# Substitutions in an antibody Fv directed at CspA

The target is cold shock-like protein CspA from Vibrio cholerae serotype O1.

Target sequence: MSQKMTGSVKWFNETKGFGFISQDNGGQDVFVHFKSIVSEGFKTLAEGQRVSFTVEQGKKGPQAAQVTAL

Starting Fv, with heavy (HC) and light (LC) chains each numbered sequentially: VH: EVQLLESGGGLVQPGGSLRLSCAASGFTFSSYNMSWVRQAPGKGLEWVSSITYSGSTTYYADSVKGRFTISRDNSKNTLYLQMNSLRAEDTAVYYCAREDDDDDSYDFYMDVWGQGTTVTVSS VL: QAVLTQPASLSASPGASASLTCTLRSGINVGEYTIYWYQQKPGSPPQYLLRYYSDSDKQQGSGVPSRFSGSKDASANAGILLISGLQSEDEADYYCMIIYRLREVFGGGTKLTVL

Modelled complex:
């Protein structure tokens, strides 16, 4: 069962389509791929953007899913 | 051996519907993002839709948004494309493609492609 | 205006080199994008060849001969696929692709003929 987490975008590279989120709970930084962003139009995140997300286990470790701008 | 096999193509009239399937084997299907890419006769490649490995997020080209629905059943190792309100310009070979990343980067590329299934939309 | 423009065709002799260009629309800087290349032979699905961002950030596809390489020409705002030592089996269609506004966007393709 995935819990809804909150955090801030640490950085996001728009042209490569990925970045990392710093979790509010102090846990490990979480990878975010642009395909995991839930938004209309352009799917990008700004440094410092507040976000809600779940954490899934990807091939290279924890990965954000259902990333929504707060 | 890694394989993708599309099916469900055929001849359909404008306004009709088709459901494409892509059977995956030889790899852990639930670990990979998947895409549909199409190619109209004598034309280039056009990305159609993508779905994340868990199925949690889907993406569509503007030309198909609202008419096509990508989905997956990880328990059956199968990717789907439901195509509604078909138009003549949807006539193409539809490829199923697996996205993978390299070990040192998060760049995703389409590393395995099926042989394609042909959809013809004609009155 | 198309995001990516490729010449429709290119011919070169066996043993020579072919330089296939993928030009980005004005206002889109090639230096910021990874250029992905795919090969498609008649009657077959596409196959991944390689990607190029910079000399320190590039990748050759599995089984792809080293005579295929990527680069960029900043003055032309273009990604480049170089095929050296051309062989008859290199006759194919070649597509470039970028992630633009977080969508996969293909060029129109170049048909390479080896004479």
């Amino acid at each position: 069962m995935s819990q809804k987490m909150t955090g801030s975008v640490k950085w996001f590279n728009e042209t490569k389509g990925f970045g990392f989120i710093s979790q509010d709970n102090g846990g490990q930084d979480v990878f975010v791929h642009f395909k995991s962003i839930v938004s209309e139009g352009f799917k990008t995140l700004a440094e410092g953007q507040r976000v809600s997300f779940t954490v899934e286990q990807g091939k290279k470790g924890p990965q954000a899913a259902q990333v929504t701008a707060l | 051996e890694v394989q993708l096999l599309e099916s469900g193509g055929g001849l359909v009239q404008p306004g009709g519907s088709l459901r494409l399937s892509c059977a995956a084997s030889g790899f852990t299907f639930s670990s990979y993002n998947m895409s549909w890419v199409r190619q109209a006769p004598g034309k280039g490649l056009e990305w159609v839709s993508s779905i994340t490995y868990s199925g949690s997020t889907t993406y569509y080209a503007d030309s198909v948004k609202g008419r096509f629905t990508i989905s997956r059943d990880n328990s059956k190792n199968t990717l789907y494309l439901q195509m509604n309100s078909l138009r003549a310009e949807d006539t193409a070979v539809y490829y199923c493609a697996r996205e993978d990343d390299d070990d040192d980067s998060y760049d995703f590329y389409m590393d395995v492609w099926g042989q394609g299934t042909t959809v013809t939309v004609s009155s | 205006q198309a995001v990516l423009t490729q010449p429709a065709s290119l011919s070169a002799s066996p043993g020579a080199s072919a330089s296939l260009t993928c030009t980005l629309r004005s206002g889109i800087n090639v230096g910021e994008y990874t250029i992905y290349w795919y090969q498609q032979k008649p009657g077959s699905p596409p196959q991944y060849l390689l990607r190029y961002y910079s000399d320190s950030d590039k990748q050759q596809g599995s089984g792809v001969p080293s005579r295929f390489s990527g680069s960029k020409d900043a003055s032309a705002n273009a990604g480049i696929l170089l095929i050296s030592g051309l062989q008859s089996e290199d006759e194919a269609d070649y597509y470039c692709m970028i992630i633009y506004r977080l969508r996969e966007v293909f060029g129109g393709g170049t048909k390479l003929t080896v004479l």

The structures and binding effects described here, however plausible, are computed predictions and not measurements.

## 1. HC p.Asn33Glu and LC p.Leu102Glu

The mutant combining HC p.Asn33Glu in CDR-H1 with LC p.Leu102Glu in CDR-L3 ranks worse than the starting design. Neither adopts a reliable pose, so contacts cannot explain the difference. The starting design remains the template, the best design so far and the basis for the next mutant.

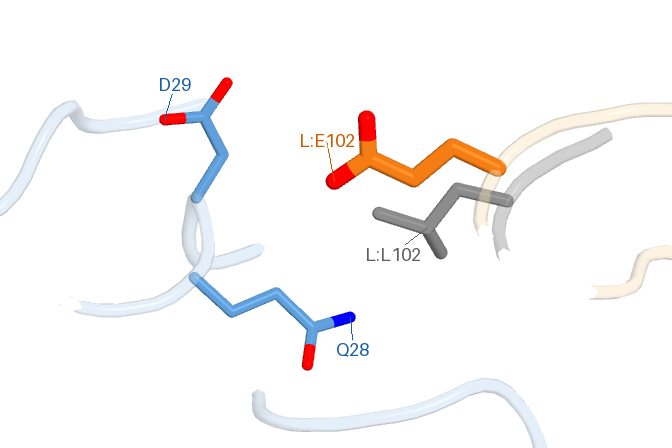
LC p.Leu102Glu near target Gln28 and Asp29, with the old binder overlaid on the new pose, the old side chain gray, the new orange and target residues blue. Dashes in these pictures mark polar contacts in a single prediction; only those that persist from model to model count as bonds in the text.

## 2. HC p.Thr57Asp and p.Glu99Asp

Predicted binding is improved by HC p.Thr57Asp in CDR-H2 together with HC p.Glu99Asp in CDR-H3. A defined pose now emerges. HC Asp57 hydrogen-bonds to target Ser36 and Gln66, including the latter's backbone, while HC Asp99 forms a salt bridge with target Lys35. Short carboxylates appear to suit these hydrogen-bond donors, although this mutant cannot apportion the credit. Both substitutions enter the template.

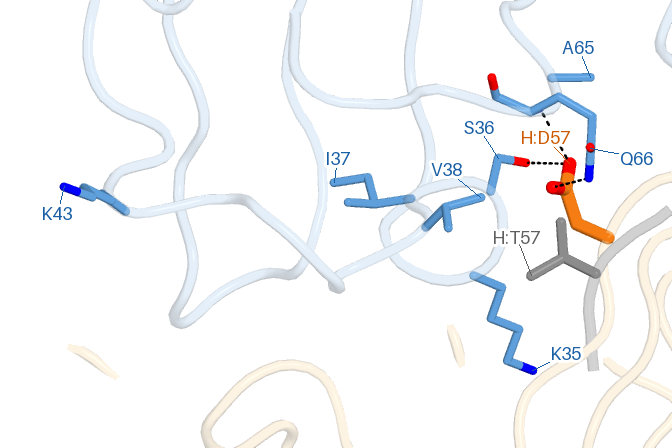
HC p.Thr57Asp amid target residues including Lys35, Ser36 and Gln66.

## 3. LC p.Glu32Gly

The CDR-L1 substitution LC p.Glu32Gly is predicted to destabilize the complex. Glycine keeps the backbone hydrogen bond to target Thr15 but loses glutamate's packing against it. Elsewhere, amid other shifts, HC Phe108 loses contact with target His33 and Phe34. Lost packing or a more flexible loop may be responsible. The template keeps glutamate.

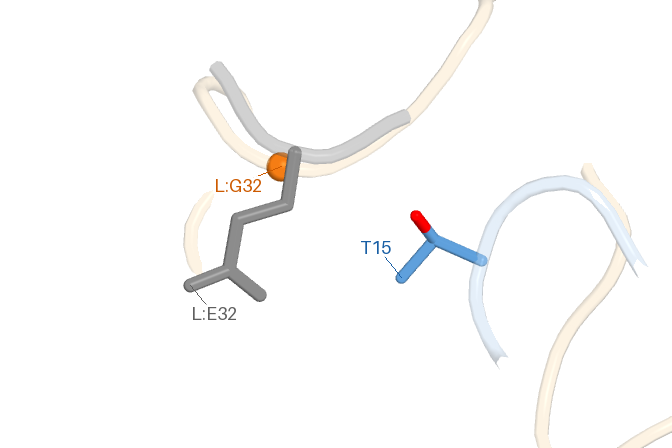
LC p.Glu32Gly beside target Thr15.

## 4. HC p.Phe108Trp

With HC p.Phe108Trp in CDR-H3, predicted binding is essentially unchanged. Phenylalanine lies against target Gly17, Phe18, His33 and Phe34, whereas the larger indole meets target His33 and Lys35. Gains elsewhere, including a backbone hydrogen bond from HC Ser105 to target Lys60, may offset the lost aromatic contacts. The substitution is not retained.

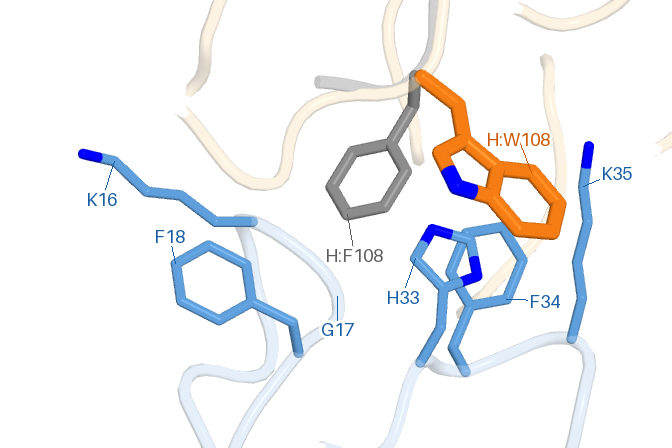
HC p.Phe108Trp with target Phe18, His33, Phe34 and their neighbors.

## 5. HC p.Asn33Thr

The CDR-H1 mutant HC p.Asn33Thr ranks about level with the template. Asparagine only grazes target His33 and Lys35, while the branched threonine rests against that lysine. Surrounding contacts are traded: HC Ser31 gains a hydrogen bond to target Lys59, and HC Tyr53 leaves target Gln57 and Gly58. The exchange brings no evident advantage, and the template stands.

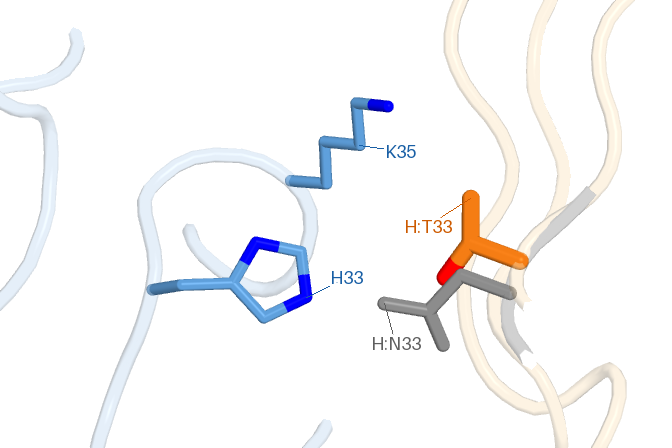
HC p.Asn33Thr next to target His33 and Lys35.

## 6. HC p.Asp107Glu

Lengthening a CDR-H3 side chain through HC p.Asp107Glu is predicted to stabilize the complex. Aspartate makes no lasting target contact, but glutamate lies against target Lys16 and Phe18 and forms a salt bridge with the lysine. Since the charge is the same, the benefit probably comes from the reach of the extra methylene. This mutant becomes the template.

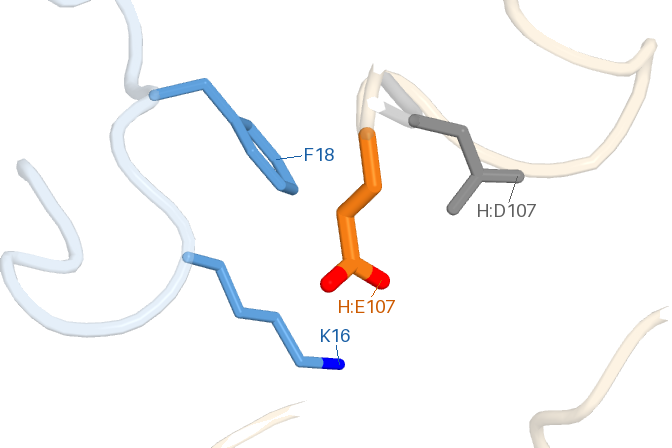
HC p.Asp107Glu with target Lys16 and Phe18.

## 7. HC p.Ser35Val with LC p.Glu32Thr and p.Arg103Tyr

Together, HC p.Ser35Val, LC p.Glu32Thr and LC p.Arg103Tyr leave predicted binding about the same. HC position 35 in CDR-H1 and LC position 103 in CDR-L3 scarcely reach the target before or after. LC Thr32 preserves the backbone hydrogen bond to target Thr15 and adds packing there. The salt bridge between HC Asp99 and target Lys35 disappears without a clear net penalty. None of these substitutions is carried forward.

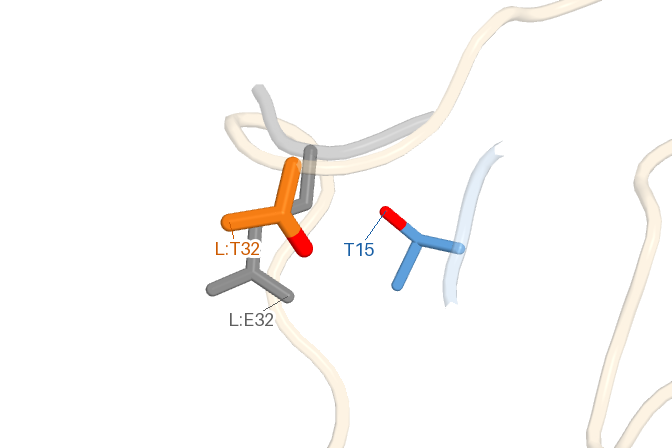
LC p.Glu32Thr beside target Thr15.

## 8. HC p.Glu107Asp with LC p.Ile99Asp and p.Leu102Gly

When HC p.Glu107Asp accompanies LC p.Ile99Asp and LC p.Leu102Gly, predicted binding is greatly reduced. In the template's CDR-L3, LC Ile99 contacts target Phe34, and LC Leu102 contacts target Phe12, Phe34 and Lys43. The mutant cannot be placed reliably. Replacing these hydrophobic groups with a charge and a gap plausibly spoils the fit to the aromatic surface, while the HC reversion undoes the extension toward target Lys16. The effects cannot be separated, and the template is kept.

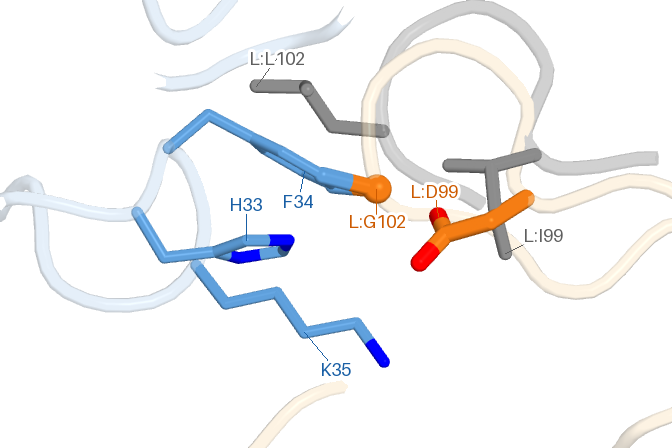
LC p.Leu102Gly and p.Ile99Asp near target His33, Phe34 and Lys35, with the old binder overlaid on the new pose.

## 9. HC p.Asp57His and p.Tyr106Val with LC p.Leu102Trp

The mutant bearing HC p.Asp57His, HC p.Tyr106Val and LC p.Leu102Trp ranks far worse. Its pose is uncertain, leaving only the old contacts as clues. Histidine replaces the carboxylate bonded to target Ser36 and Gln66. Valine removes a CDR-H3 ring that meets target Phe18, Phe20, Phe31 and Lys60, and tryptophan may crowd leucine's site by target Phe12 and Phe34. Any could contribute, and all are discarded.

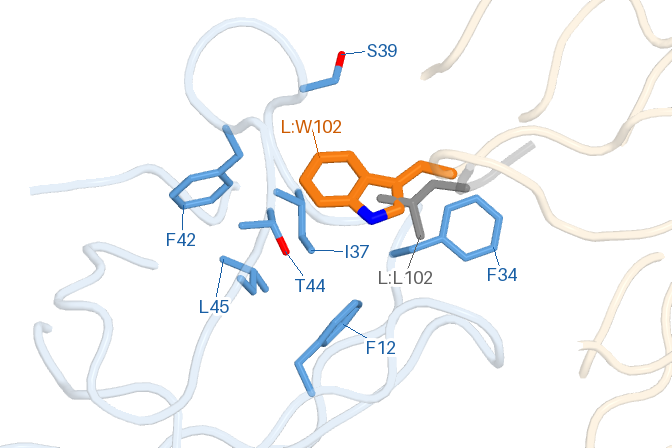
LC p.Leu102Trp among target residues including Phe12, Phe34, Phe42 and Leu45.

## 10. HC p.Ser31Asp, p.Ser54Arg and p.Tyr59Leu

With HC p.Ser31Asp in CDR-H1 and HC p.Ser54Arg and p.Tyr59Leu in CDR-H2, predicted binding is greatly improved. HC Asp31 settles against target Lys59, which serine hardly reaches. HC Arg54 lies against target Glu56, replacing serine's hydrogen bond. HC Leu59 keeps tyrosine's contacts with target Phe34 and Lys35, while LC Ile99 and Leu102 gain contacts with target Gly17 and Leu45, respectively.

Complementary charges may help, although neither new charged residue forms a salt bridge, and the smaller leucine may allow a closer fit. No single substitution can be credited. All three enter the template.

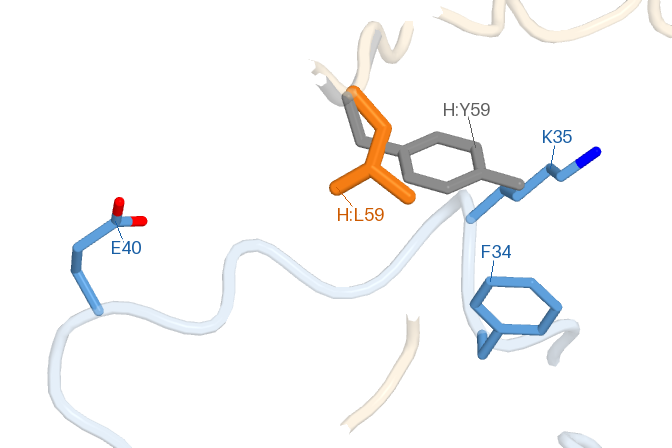
HC p.Tyr59Leu with target Phe34, Lys35 and Glu40.

## 11. HC p.Arg54Gly and p.Asp57Thr

Pairing HC p.Arg54Gly with HC p.Asp57Thr is predicted to destabilize the complex severely. Glycine nearly loses touch with target Glu56. Threonine sits against target Lys35, Ser36 and Val38 without aspartate's hydrogen bonds, and the salt bridge from HC Lys65 to target Glu40 also goes. A weakened polar network around CDR-H2 is a likely cause. Neither substitution is kept.

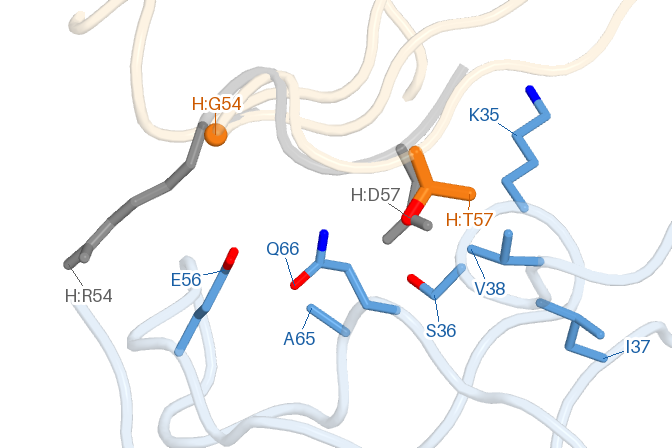
HC p.Asp57Thr and p.Arg54Gly with target residues including Ser36, Glu56 and Gln66.

## 12. HC p.Asp57Thr

On its own, HC p.Asp57Thr ranks far worse than the template. Threonine hydrogen-bonds to the backbone of target Ser36 and Gln66 but lacks aspartate's bonds to their side chains. HC Ser50 also loses its hydrogen bond, and HC Thr52 its packing, with target Lys35. This reversion isolates the importance of HC Asp57, suggesting that a hydroxyl cannot replace its carboxylate. Aspartate stays.

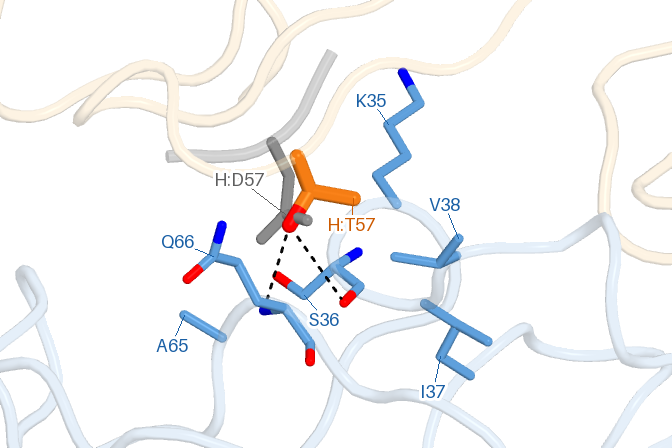
HC p.Asp57Thr with target Ser36, Gln66 and adjacent residues.

## 13. HC p.Tyr106Leu

After HC p.Tyr106Leu, predicted binding is sharply reduced. Tyrosine spans target Phe18, Phe20 and Phe31, whereas leucine reaches only Phe18. A new salt bridge between HC Asp31 and target Lys59 does not make up the difference. This aromatic cluster appears to favor a broad, flat ring over an aliphatic group, consistent with the valine in mutant 9. The template retains tyrosine.

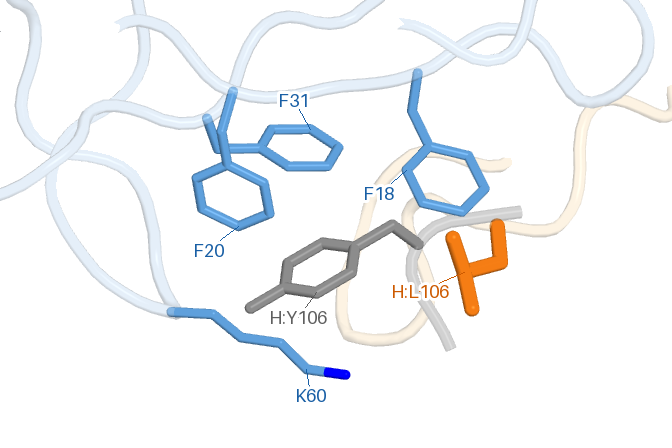
HC p.Tyr106Leu facing target Phe18, Phe20, Phe31 and Lys60.

## 14. HC p.Tyr53Asp

The CDR-H2 substitution HC p.Tyr53Asp leaves predicted binding roughly unchanged. Tyrosine's packing against target Gln57 and Gly58 gives way to a hydrogen bond with target Gln63, and HC Glu107 regains a salt bridge to target Lys16 that the current template lacks. These gains may balance the lost packing and the like charge of nearby target Glu56. The template stays as it is.

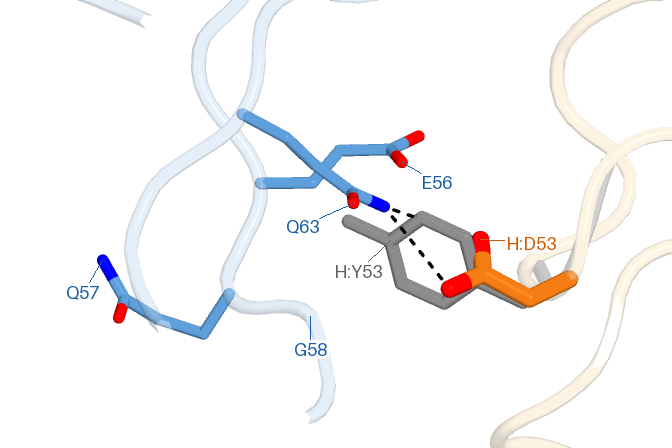
HC p.Tyr53Asp near target Glu56, Gln57, Gly58 and Gln63.

## 15. HC p.Tyr53Thr and p.Arg54Lys

The double mutant HC p.Tyr53Thr and p.Arg54Lys ranks about the same as the template. Threonine likewise exchanges ring packing for a hydrogen bond to target Gln63, and lysine preserves both the positive charge and the contact with target Glu56. Both positions seem to accept alternatives, but neither substitution is adopted.

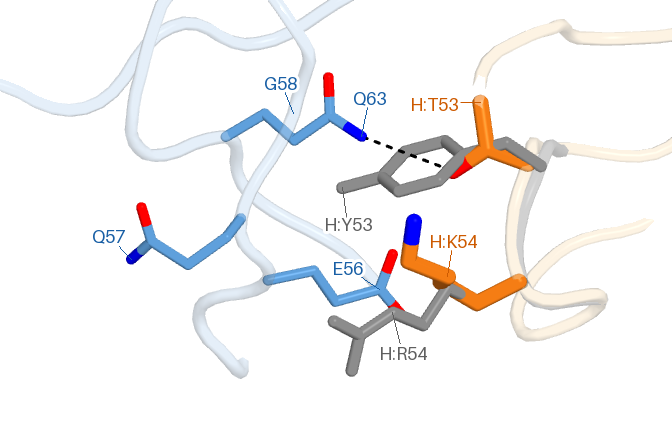
HC p.Tyr53Thr and p.Arg54Lys near target Glu56, Gln57, Gly58 and Gln63.

## 16. HC p.Thr52Glu and p.Ser56Met

Introducing HC p.Thr52Glu and p.Ser56Met into CDR-H2 is predicted to destabilize the complex markedly. In the template, HC Thr52 rests against target Lys35, while HC Ser56 hydrogen-bonds to target Glu56 and, through its own backbone, to target Gln66. The mutant has no dependable pose. Longer side chains may crowd this region, and methionine lacks serine's hydroxyl. Both substitutions are set aside.

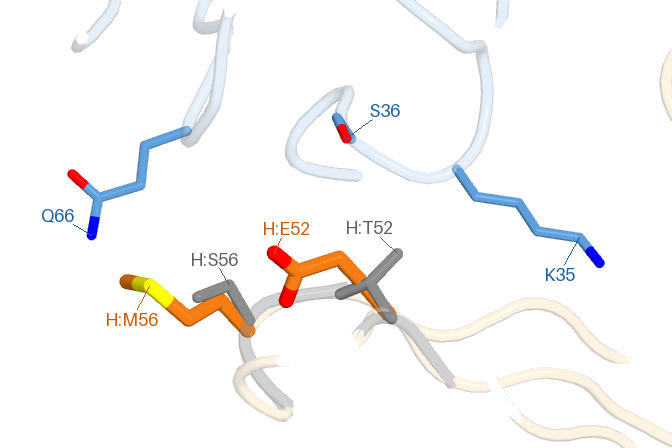
HC p.Ser56Met and p.Thr52Glu near target Lys35, Ser36 and Gln66, with the old binder overlaid on the new pose.

## 17. HC p.Asp31Gln and p.Ser105Glu with LC p.Glu32Ile

The combination of HC p.Asp31Gln, HC p.Ser105Glu and LC p.Glu32Ile ranks far worse. HC Gln31 still meets target Lys59, though without an opposing charge, and LC Ile32 keeps the contacts with target Thr15. In CDR-H3, HC Glu105 loses serine's backbone hydrogen bond to target Lys60 and only brushes target Phe18. A shifted loop or poorer charge matching could contribute, but the cause is not isolated. The template is retained.

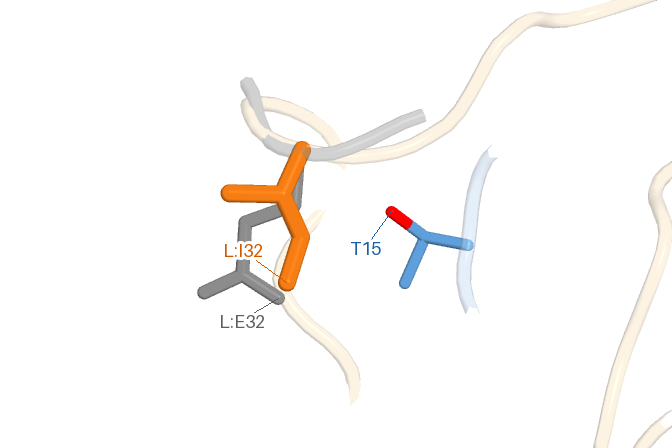
LC p.Glu32Ile beside target Thr15.

## The final design and what the predictions favor

Mutant 10 is the best design overall, ranking far better than the start and giving a confidently modelled interface. It carries HC p.Ser31Asp, p.Ser54Arg, p.Thr57Asp, p.Tyr59Leu, p.Glu99Asp and p.Asp107Glu, with the LC unaltered.

Final sequence: VH: EVQLLESGGGLVQPGGSLRLSCAASGFTFSDYNMSWVRQAPGKGLEWVSSITYRGSDTLYADSVKGRFTISRDNSKNTLYLQMNSLRAEDTAVYYCARDDDDDDSYEFYMDVWGQGTTVTVSS VL: QAVLTQPASLSASPGASASLTCTLRSGINVGEYTIYWYQQKPGSPPQYLLRYYSDSDKQQGSGVPSRFSGSKDASANAGILLISGLQSEDEADYYCMIIYRLREVFGGGTKLTVL

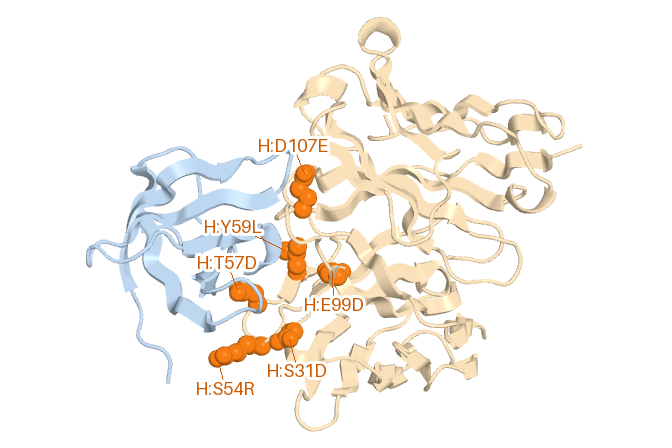
The final complex, with the target pale blue, the binder pale orange and side chains that differ from the start as orange spheres.

The predictions most clearly favor aspartate at HC 57 for target Ser36 and Gln66, an aromatic ring at HC 106 for target Phe18, Phe20 and Phe31, and glutamate's reach at HC 107 toward target Lys16 and Phe18. Single substitutions support each preference.

Combined substitutions suggest aliphatic side chains at HC 59, LC 99 and LC 102 around target Phe34, an acid at HC 31 near target Lys59, and a base at HC 54 near target Glu56. The final model also pairs acids with the target's lysines: HC Asp99 and LC Glu104 with Lys35, HC Asp100 with Lys59, HC Asp101 with Lys59 and Lys60, and LC Asp57 with Lys16.

HC 53 tolerates small polar residues and HC 108 accepts tryptophan, without predicted gain. The predictions disfavor threonine at HC 57, an aliphatic residue at HC 106 and glycine at LC 32. Less certainly, they argue against stripping hydrophobic groups from CDR-L3 or enlarging the small hydroxyl-bearing residues at HC 52, 56 and 105.